Engineer: A tryptophan sits in the loop near the end of our target, a PadR family transcriptional regulator from Pseudonocardiales.

The target sequence is: MTVQTQAVLHALLADPTAELYGLEIAERTNLLPGSTYPILTRLLEAGWIQDRWEEVDPHDERRPRRRYYRLTEDGAASAREALRKTTKSLAESLPLWNATVEGTS

The starting nanobody is: QVQLVETGGGLVQPGGSLRLSCTASGFISPYLIMTWYRQAPGKQRELVAVIIGDDGTTNYTDSVRGRFTISRDNTKNMVYLQMNSLKPEDTAVYYCNVVIFNSWGQGTQVTVSS

Predicted starting complex, target first:
């Protein structure tokens, strides 16, 4: 799982009940939209997220409709498990983690 | 883009205490690795404390173990560093960092002096 995919999952898991649109996810993750949408497409295909389109007011539409994304229940569980494994592995590689081994006396 | 602001630094006498705070704009999930670093004049930046995962696992560099405590409040998107029994050697600029986003704040100065 790429760092970019992990960043998107972190953004969605910050509030798993919230709906976020694509540019908002890109902003939160510091990713370009061109990098963000392929990740969202893959997560949709895997069933980890679902989408909906913003309801349009035909009398007051002055901007493009937003496509909102949110975690599915199964997707949230899968994302949590994947991130726990990756985060634990990364933490174990930090100098402080290794420093506790040096503290033996 | 995640933005970090450190606060709580200042001048304190040896043996004193300070509590540093790190506020994250757009900060997101309890699964992130959050760290505190410090940099004393003329020295390299060193990792001081880390908090990881939703279980709150922590670790510290040996020189601060037992004196400093890292914690987070997920409801406020805040990370703290409680610094007790401060020594002149703890004088440094302290930085908060979110590892996966490579995000740093401007730092907060801590000075421990008589």
């Amino acid at each position: 799982m790429t760092v970019q995919t992990q960043a998107v999952l972190h953004a969605l898991l910050a509030d798993p009940t919230a709906e976020l649109y694509g540019l908002e996810i890109a902003e939160r993750t510091n990713l370009l939209p061109g990098s963000t949408y392929p990740i969202l497409t893959r997560l949709l295909e895997a069933g980890w997220i679902q989408d909906r389109w913003e309801e349009v007011d035909p009398h007051d539409e002055r901007r493009p409709r937003r496509r909102y994304y949110r975690l599915t229940e199964d997707g949230a569980a899968s994302a949590r498990e994947a991130l726990r494994k990756t985060t634990k592995s990364l933490a174990e590689s930090l100098p402080l983690w290794n420093a506790t081994v040096e503290g033996t006396s | 883009q995640v933005q970090l602001v450190e606060t709580g630094g200042g001048l304190v006498q040896p043996g004193g205490s300070l509590r540093l705070s790190c506020t994250a704009s757009g900060f997101i999930s309890p699964y992130l690795i959050m760290t505190w670093y410090r940099q004393a004049p003329g020295k390299q930046r060193e990792l001081v404390a880390v908090i990881i995962g939703d279980d709150g696992t922590t670790n510290y560099t040996d020189s601060v173990r037992g004196r400093f405590t890292i914690s987070r409040d997920n409801t406020k998107n805040m990370v703290y560093l409680q610094m007790n029994s401060l020594k002149p050697e703890d004088t440094a600029v302290y930085y908060c960092n979110v590892v996966i986003f490579n995000s740093w704040g401007q730092g907060t100065q801590v000075t421990v002096s008589s």

Analyst: That is the target's Trp97, which meets the binder's CDR2, while CDR1 and CDR3 lie against helices. All structures here are computed, and every binding outcome is a prediction drawn from them, with nothing measured. Numbering is sequential along each chain and follows no antibody scheme. Each round mutates the parent sequence, the best binder so far.

Engineer: The first round changes serine 29 to arginine and leucine 32 to phenylalanine. Both CDR1 residues touch target His10, the serine through a hydrogen bond. What happens to engagement?

Analyst: It probably weakens, so the parent sequence stays. No reliable pose emerges, though larger side chains may crowd the histidine.

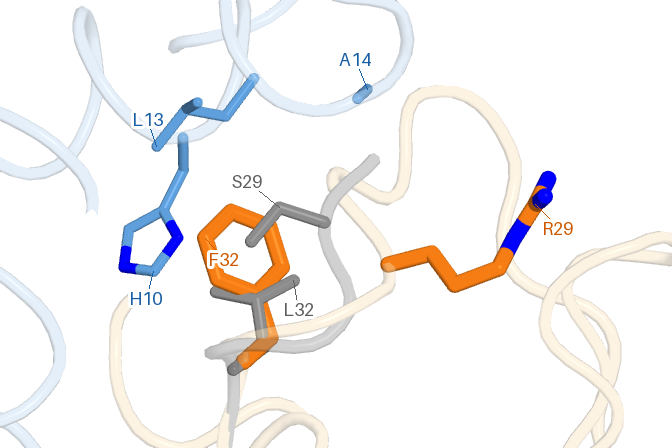
Serine 29 to arginine and leucine 32 to phenylalanine, overlaid on the parent pose, with old side chains gray, new ones orange, and target His10, Leu13 and Ala14 blue. Each close-up shows one of several predicted models, with close polar atoms joined by dashes; the description keeps to bonds found in a majority of the models.

Engineer: Binder Tyr31 touches target Leu13 and Arg80 and hydrogen-bonds to Arg84, while binder Leu32 meets His10. Do tyrosine 31 to aspartate and leucine 32 to serine reduce affinity?

Analyst: Yes, predicted affinity falls, and both are dropped. The placement is uncertain, but small polar residues plausibly give up packing against these helices.

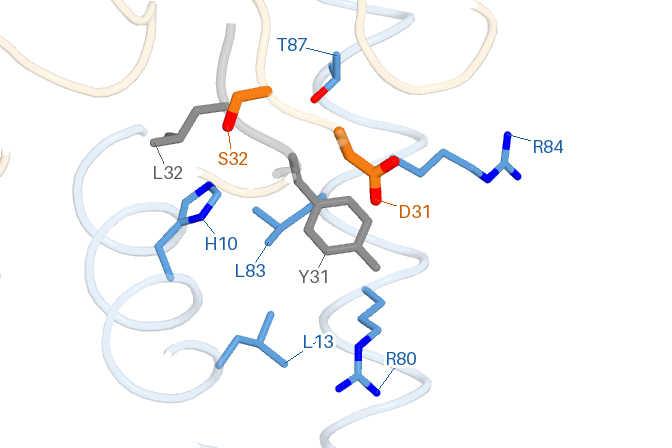
Tyrosine 31 to aspartate and leucine 32 to serine, near target His10, Leu13, Arg80 and Arg84.

Engineer: Take isoleucine 33 to leucine in CDR1 and isoleucine 100 to leucine in CDR3. The former touches target Thr87, Leu90 and Ala91, the latter Gln6. How does binding compare?

Analyst: It is predicted to be tighter, and both mutations carry forward. Binder Leu33 keeps Leu90 and Ala91, Leu100 adds target Val3, and framework Leu47 gains target Leu94. Leucine's shape may suit these nonpolar surfaces better, though neither mutation can take sole credit.

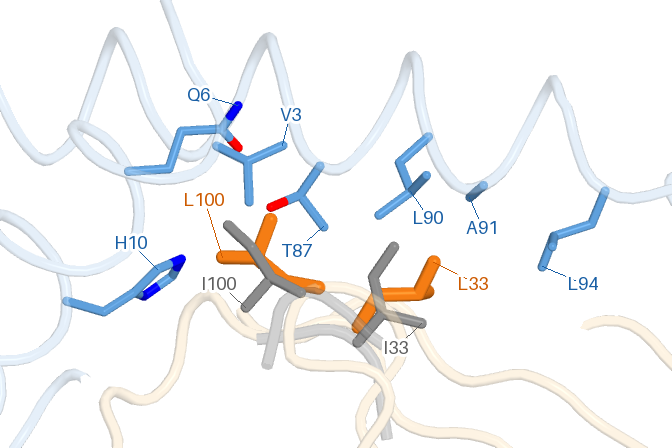
Isoleucines 33 and 100 to leucine, near target Val3, Gln6, Leu90 and Ala91.

Engineer: Predict the effect of leucine 33 to glycine and isoleucine 52 to valine. The leucine rests on target Leu90 and Ala91, the CDR2 isoleucine on Ala91 and Trp97.

Analyst: Probably much weaker engagement, so neither is kept. The model settles on no clear pose. Both mutations remove hydrophobic bulk, and glycine may also loosen CDR1.

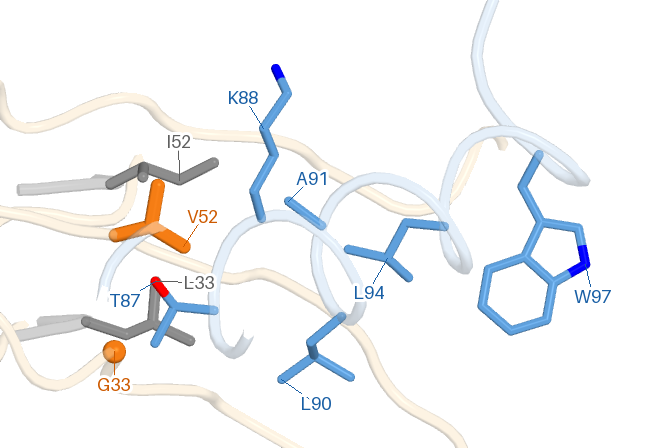
Leucine 33 to glycine and isoleucine 52 to valine, near target Leu90, Ala91 and Trp97.

Engineer: Binder Phe27 in CDR1 lies against target Arg28, and Val50 in CDR2 against target Trp97. Do phenylalanine 27 to tyrosine and valine 50 to proline lower affinity?

Analyst: No, modelled affinity rises, making this the parent sequence. Tyr27 still meets Arg28, while Pro50 touches target Leu94 as well as Trp97. Broader coverage of that hydrophobic loop may help, but the two contributions cannot be separated.

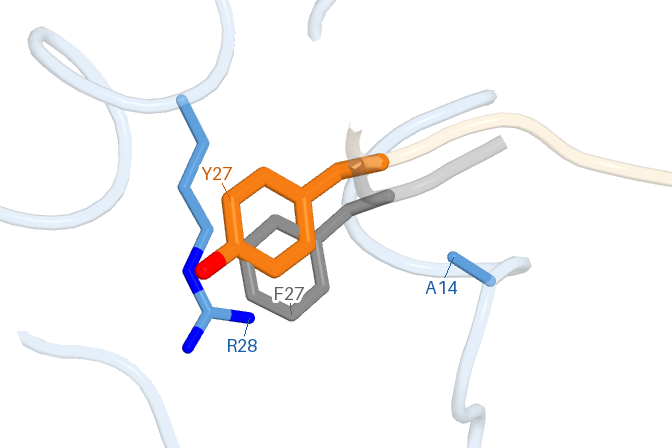
Phenylalanine 27 to tyrosine, beside target Ala14 and Arg28.

Engineer: Binder Thr35 in CDR1 grazes target Leu94, and Val99 in CDR3 sits on target Leu90. Describe binding after threonine 35 to histidine and valine 99 to tyrosine.

Analyst: It is expected to be far weaker, and the parent sequence stands. Without a dependable pose, I can only suggest that the rings lack room beside those leucines.

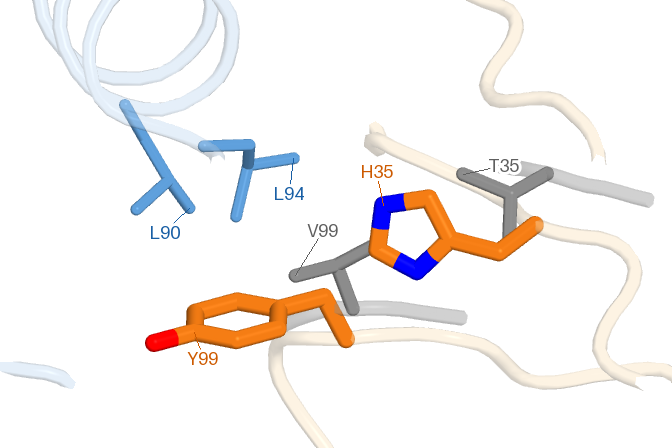
Threonine 35 to histidine and valine 99 to tyrosine, near target Leu90 and Leu94.

Engineer: What follows from asparagine 59 to serine and leucine 100 to serine? The CDR2 asparagine contacts target Leu96 and Trp97, and the leucine covers Val3 and Gln6.

Analyst: Probably a large loss of engagement, so both are discarded. Ser59 keeps Trp97 and hydrogen-bonds to target Thr100, but Ser100 only brushes the target. Binder Tyr27 shifts from Arg28 to Ala14, and binder Tyr31 loses Leu13 and a hydrogen bond to Arg80. The new bond apparently cannot repay those losses.

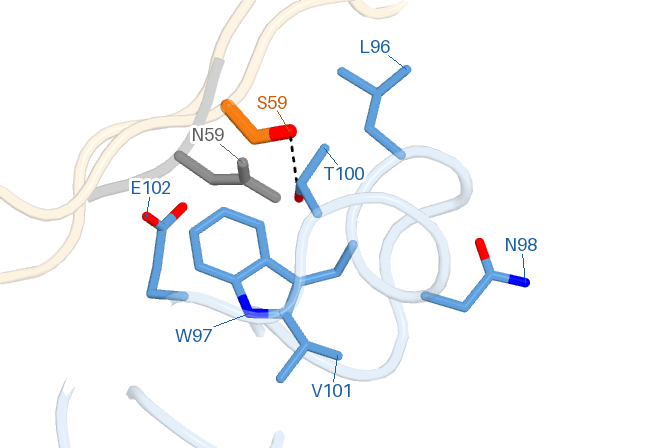
Asparagine 59 to serine, near target Leu96, Trp97 and Thr100.

Engineer: Do tyrosine 27 to valine and leucine 32 to proline reduce affinity? The present residues lean on target Arg28 and His10, respectively.

Analyst: Yes, predicted affinity drops sharply, and neither stays. No convincing pose appears. Valine has less reach, and proline could distort the CDR1 backbone.

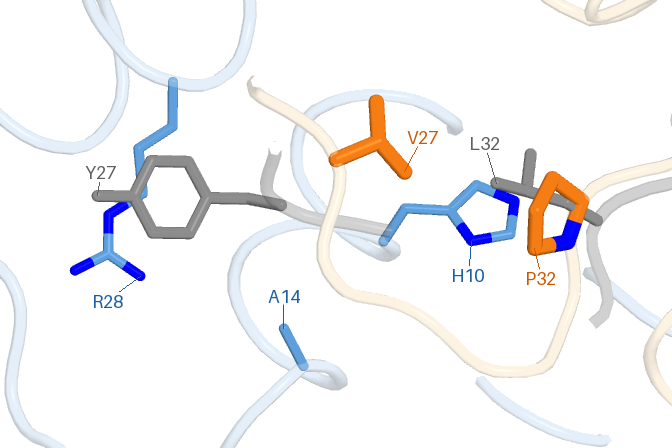
Tyrosine 27 to valine and leucine 32 to proline, near target His10, Ala14 and Arg28.

Engineer: Consider tyrosine 31 to phenylalanine and leucine 32 to glutamine. The tyrosine touches target Leu13, Leu83 and Arg84 and hydrogen-bonds to Arg80; the leucine touches His10. How does this variant bind?

Analyst: More weakly in the prediction, so the parent sequence holds. Gln32 still meets His10. Phe31 retains Leu13, Arg80 and a backbone hydrogen bond to target Thr87, but loses Leu83, Arg84 and the bond to Arg80. The hydroxyl may help seat the ring, although the glutamine could also cost something.

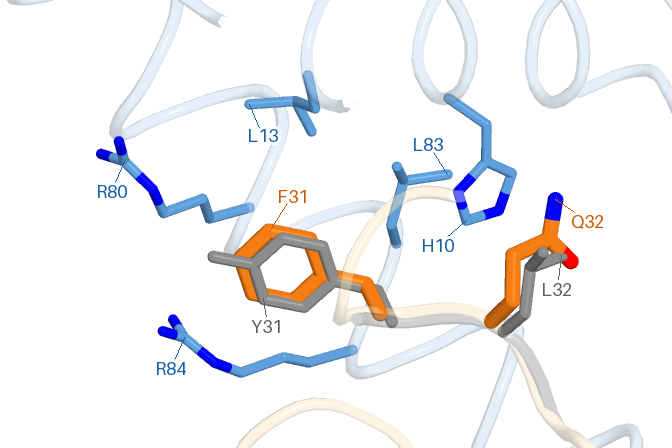
Tyrosine 31 to phenylalanine and leucine 32 to glutamine, near target His10, Leu13, Arg80 and Arg84.

Engineer: In CDR2, Pro50 contacts target Leu94 and Trp97, and Asp54 forms a salt bridge with target Arg84. Predict the consequence of proline 50 to alanine and aspartate 54 to asparagine.

Analyst: Probably weaker engagement, and neither is adopted. Ala50 keeps only Trp97, and neutral Asn54 finds no lasting partner. Binder Tyr31 loses its Arg80 bond, and binder Thr57 leaves Trp97. Lost charge pairing and thinner loop coverage could both matter.

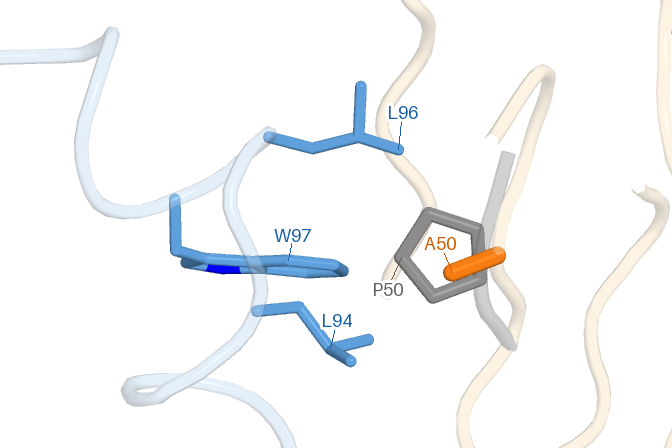
Proline 50 to alanine, near target Leu94, Leu96 and Trp97.

Engineer: Do threonine 35 to tyrosine and phenylalanine 101 to proline cost affinity? The threonine skims target Leu94, and the CDR3 phenylalanine covers Ala7.

Analyst: Yes, computed affinity falls steeply, leaving the parent sequence unchanged. The pose is unresolved. A ring at binder position 35 may again be too bulky, while proline removes an aromatic surface and may bend CDR3.

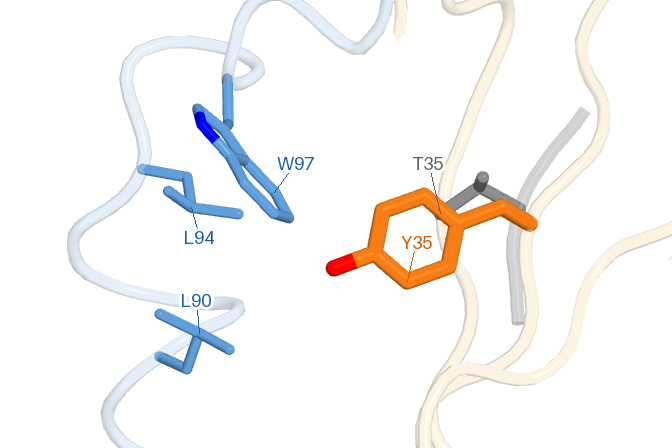
Threonine 35 to tyrosine, near target Leu90, Leu94 and Trp97.

Engineer: Binder Ser29 hydrogen-bonds to target His10 and touches Leu13, while binder Phe101 rests on Ala7. How does serine 29 to threonine with phenylalanine 101 to tyrosine compare?

Analyst: It is predicted to bind more tightly and becomes the parent sequence. Thr29 preserves serine's contacts and adds target Ala14, which binder Tyr27 now reaches too. Tyr101 stays on Ala7. Threonine's methyl may fill a small gap while its hydroxyl holds the histidine, though the new tyrosine may also contribute.

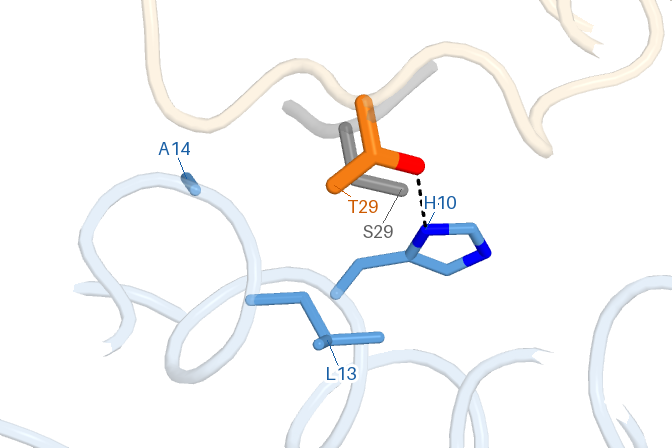
Serine 29 to threonine, near target His10, Leu13 and Ala14.

Engineer: What do you expect from tyrosine 27 to lysine and isoleucine 52 to tyrosine? Tyr27 touches target Ala14 and hydrogen-bonds to Arg28; Ile52 now lies against target Thr87 and Lys88.

Analyst: Probably weaker engagement, so both are set aside. Tyr52 adds target Ala91, and binder Tyr31 and Leu100 gain contacts with His10. However, Lys27 keeps only Ala14, and binder Thr29 loses its packing. Repulsion between the lysine and Arg28 may shift CDR1.

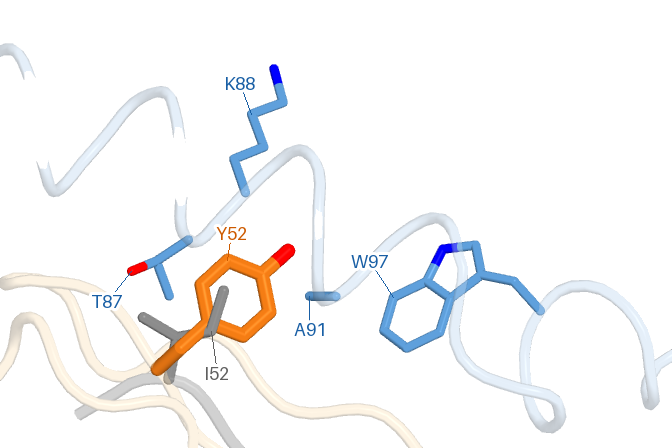
Isoleucine 52 to tyrosine, near target Thr87, Lys88, Ala91 and Trp97.

Engineer: Do threonine 29 to isoleucine and asparagine 59 to valine reduce affinity? The threonine bonds to target His10 and touches Leu13 and Ala14; the asparagine now only grazes Leu96, Trp97 and Thr100.

Analyst: Yes, a large decrease is predicted, and neither carries forward. There is no trustworthy pose to inspect, but isoleucine lacks the hydroxyl that bonds to His10, which may be part of the cause.

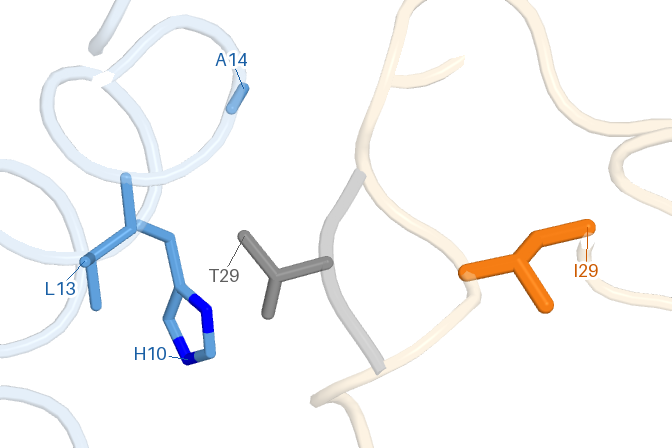
Threonine 29 to isoleucine, overlaid on the parent pose near target His10, Leu13 and Ala14.

Engineer: Describe binding with tyrosine 27 to phenylalanine and isoleucine 52 to threonine. The tyrosine contacts target Ala14 and Arg28, the isoleucine Thr87 and Lys88.

Analyst: It is modelled as weaker, so the parent sequence remains. Phe27 touches Arg28 without the hydrogen bond and loses Ala14, while Thr52 reaches only Thr87. Either loss could account for it.

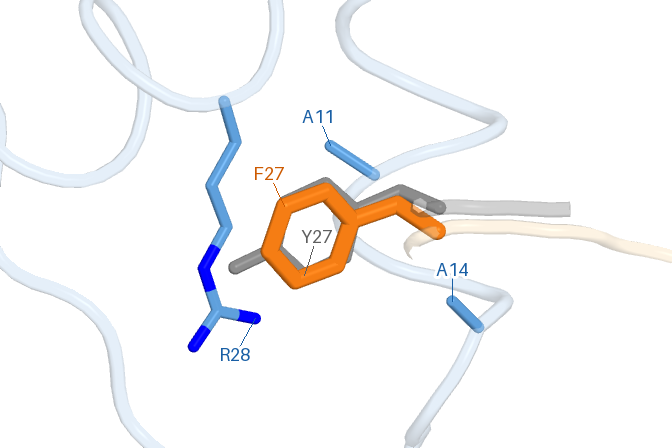
Tyrosine 27 to phenylalanine, near target Ala11, Ala14 and Arg28.

Engineer: Now pair tyrosine 27 to phenylalanine with leucine 33 to isoleucine. The tyrosine has those same partners, and the leucine meets target Leu90, Ala91 and Leu94. What happens to engagement?

Analyst: It probably becomes much weaker, and neither reversion is kept. Phe27 adds target Ala11 but loses the Arg28 hydrogen bond, and Ile33 trades Leu94 for Thr87. Binder Leu47 also loses Leu94 and binder Thr29 loses Ala14, though binder Ile52 gains Ala91. Uncovering Leu94 may compound the missing bond.

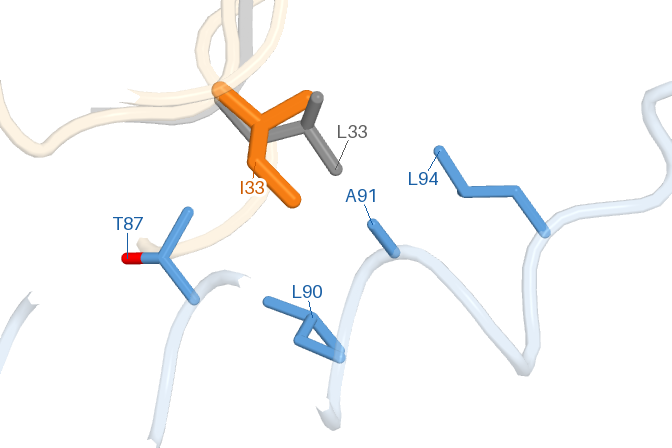
Leucine 33 to isoleucine, near target Thr87, Leu90, Ala91 and Leu94.

Engineer: Do leucine 33 to methionine and aspartate 54 to glutamate lower affinity? The leucine sits on target Leu90, Ala91 and Leu94, and the aspartate both packs against Arg84 and pairs with its charge.

Analyst: Yes, predicted affinity falls greatly, so the parent sequence stays. Met33 has the same partners, Glu54 keeps the salt bridge without the packing, and binder Ile52 gains Ala91. These contacts do not explain so large a drop; longer, more flexible side chains may be costlier to hold in place.

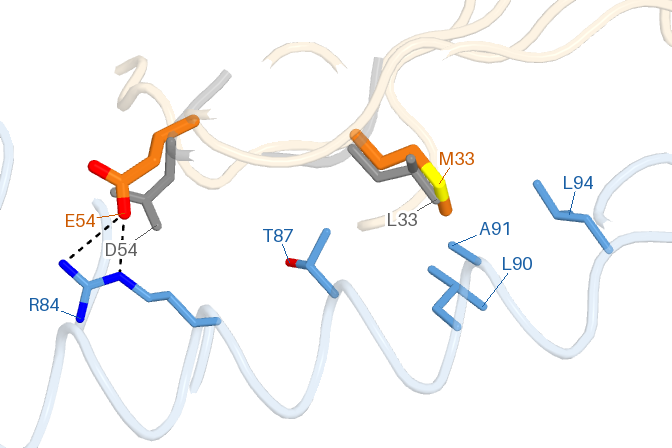
Leucine 33 to methionine and aspartate 54 to glutamate, near target Arg84, Leu90, Ala91 and Leu94.

Engineer: Which design comes out best overall?

Analyst: The one carrying Tyr27, Thr29, Leu33, Pro50, Leu100 and Tyr101, which is predicted to bind far better than the start.

Its sequence is: QVQLVETGGGLVQPGGSLRLSCTASGYITPYLLMTWYRQAPGKQRELVAPIIGDDGTTNYTDSVRGRFTISRDNTKNMVYLQMNSLKPEDTAVYYCNVVLYNSWGQGTQVTVSS

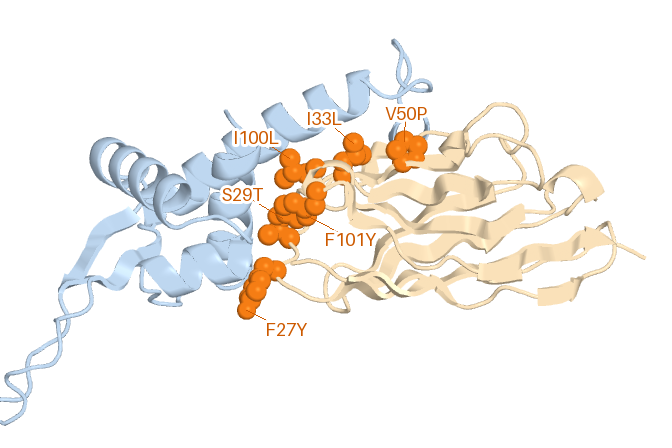
The final complex, with the target pale blue, the binder pale orange, and side chains that differ from the start as orange spheres.

Engineer: What does this target want from a binder?

Analyst: The predictions favor a CDR1 that combines packing with hydroxyl groups: Tyr27 at target Arg28, Thr29 at target His10, and Tyr31 at target Arg80. Binder Leu32 also covers the histidine, and short, acidic Asp54 suits target Arg84.

Elsewhere they favor closely fitted nonpolar side chains. Binder Leu33, Leu47, Pro50 and Val99 cover the target's stretch from Leu90 to Trp97, and binder Ile52 meets Thr87 and Lys88. In CDR3, Leu100 and an aromatic residue at 101 cover target Val3, Gln6 and Ala7.

They disfavor shrinking those hydrophobic residues, removing the CDR1 hydroxyls, adding rings at binder positions 35 or 99, placing proline at 32 or 101, and lengthening 33 and 54. Because the mutations come in pairs, each preference at a single position remains an inference.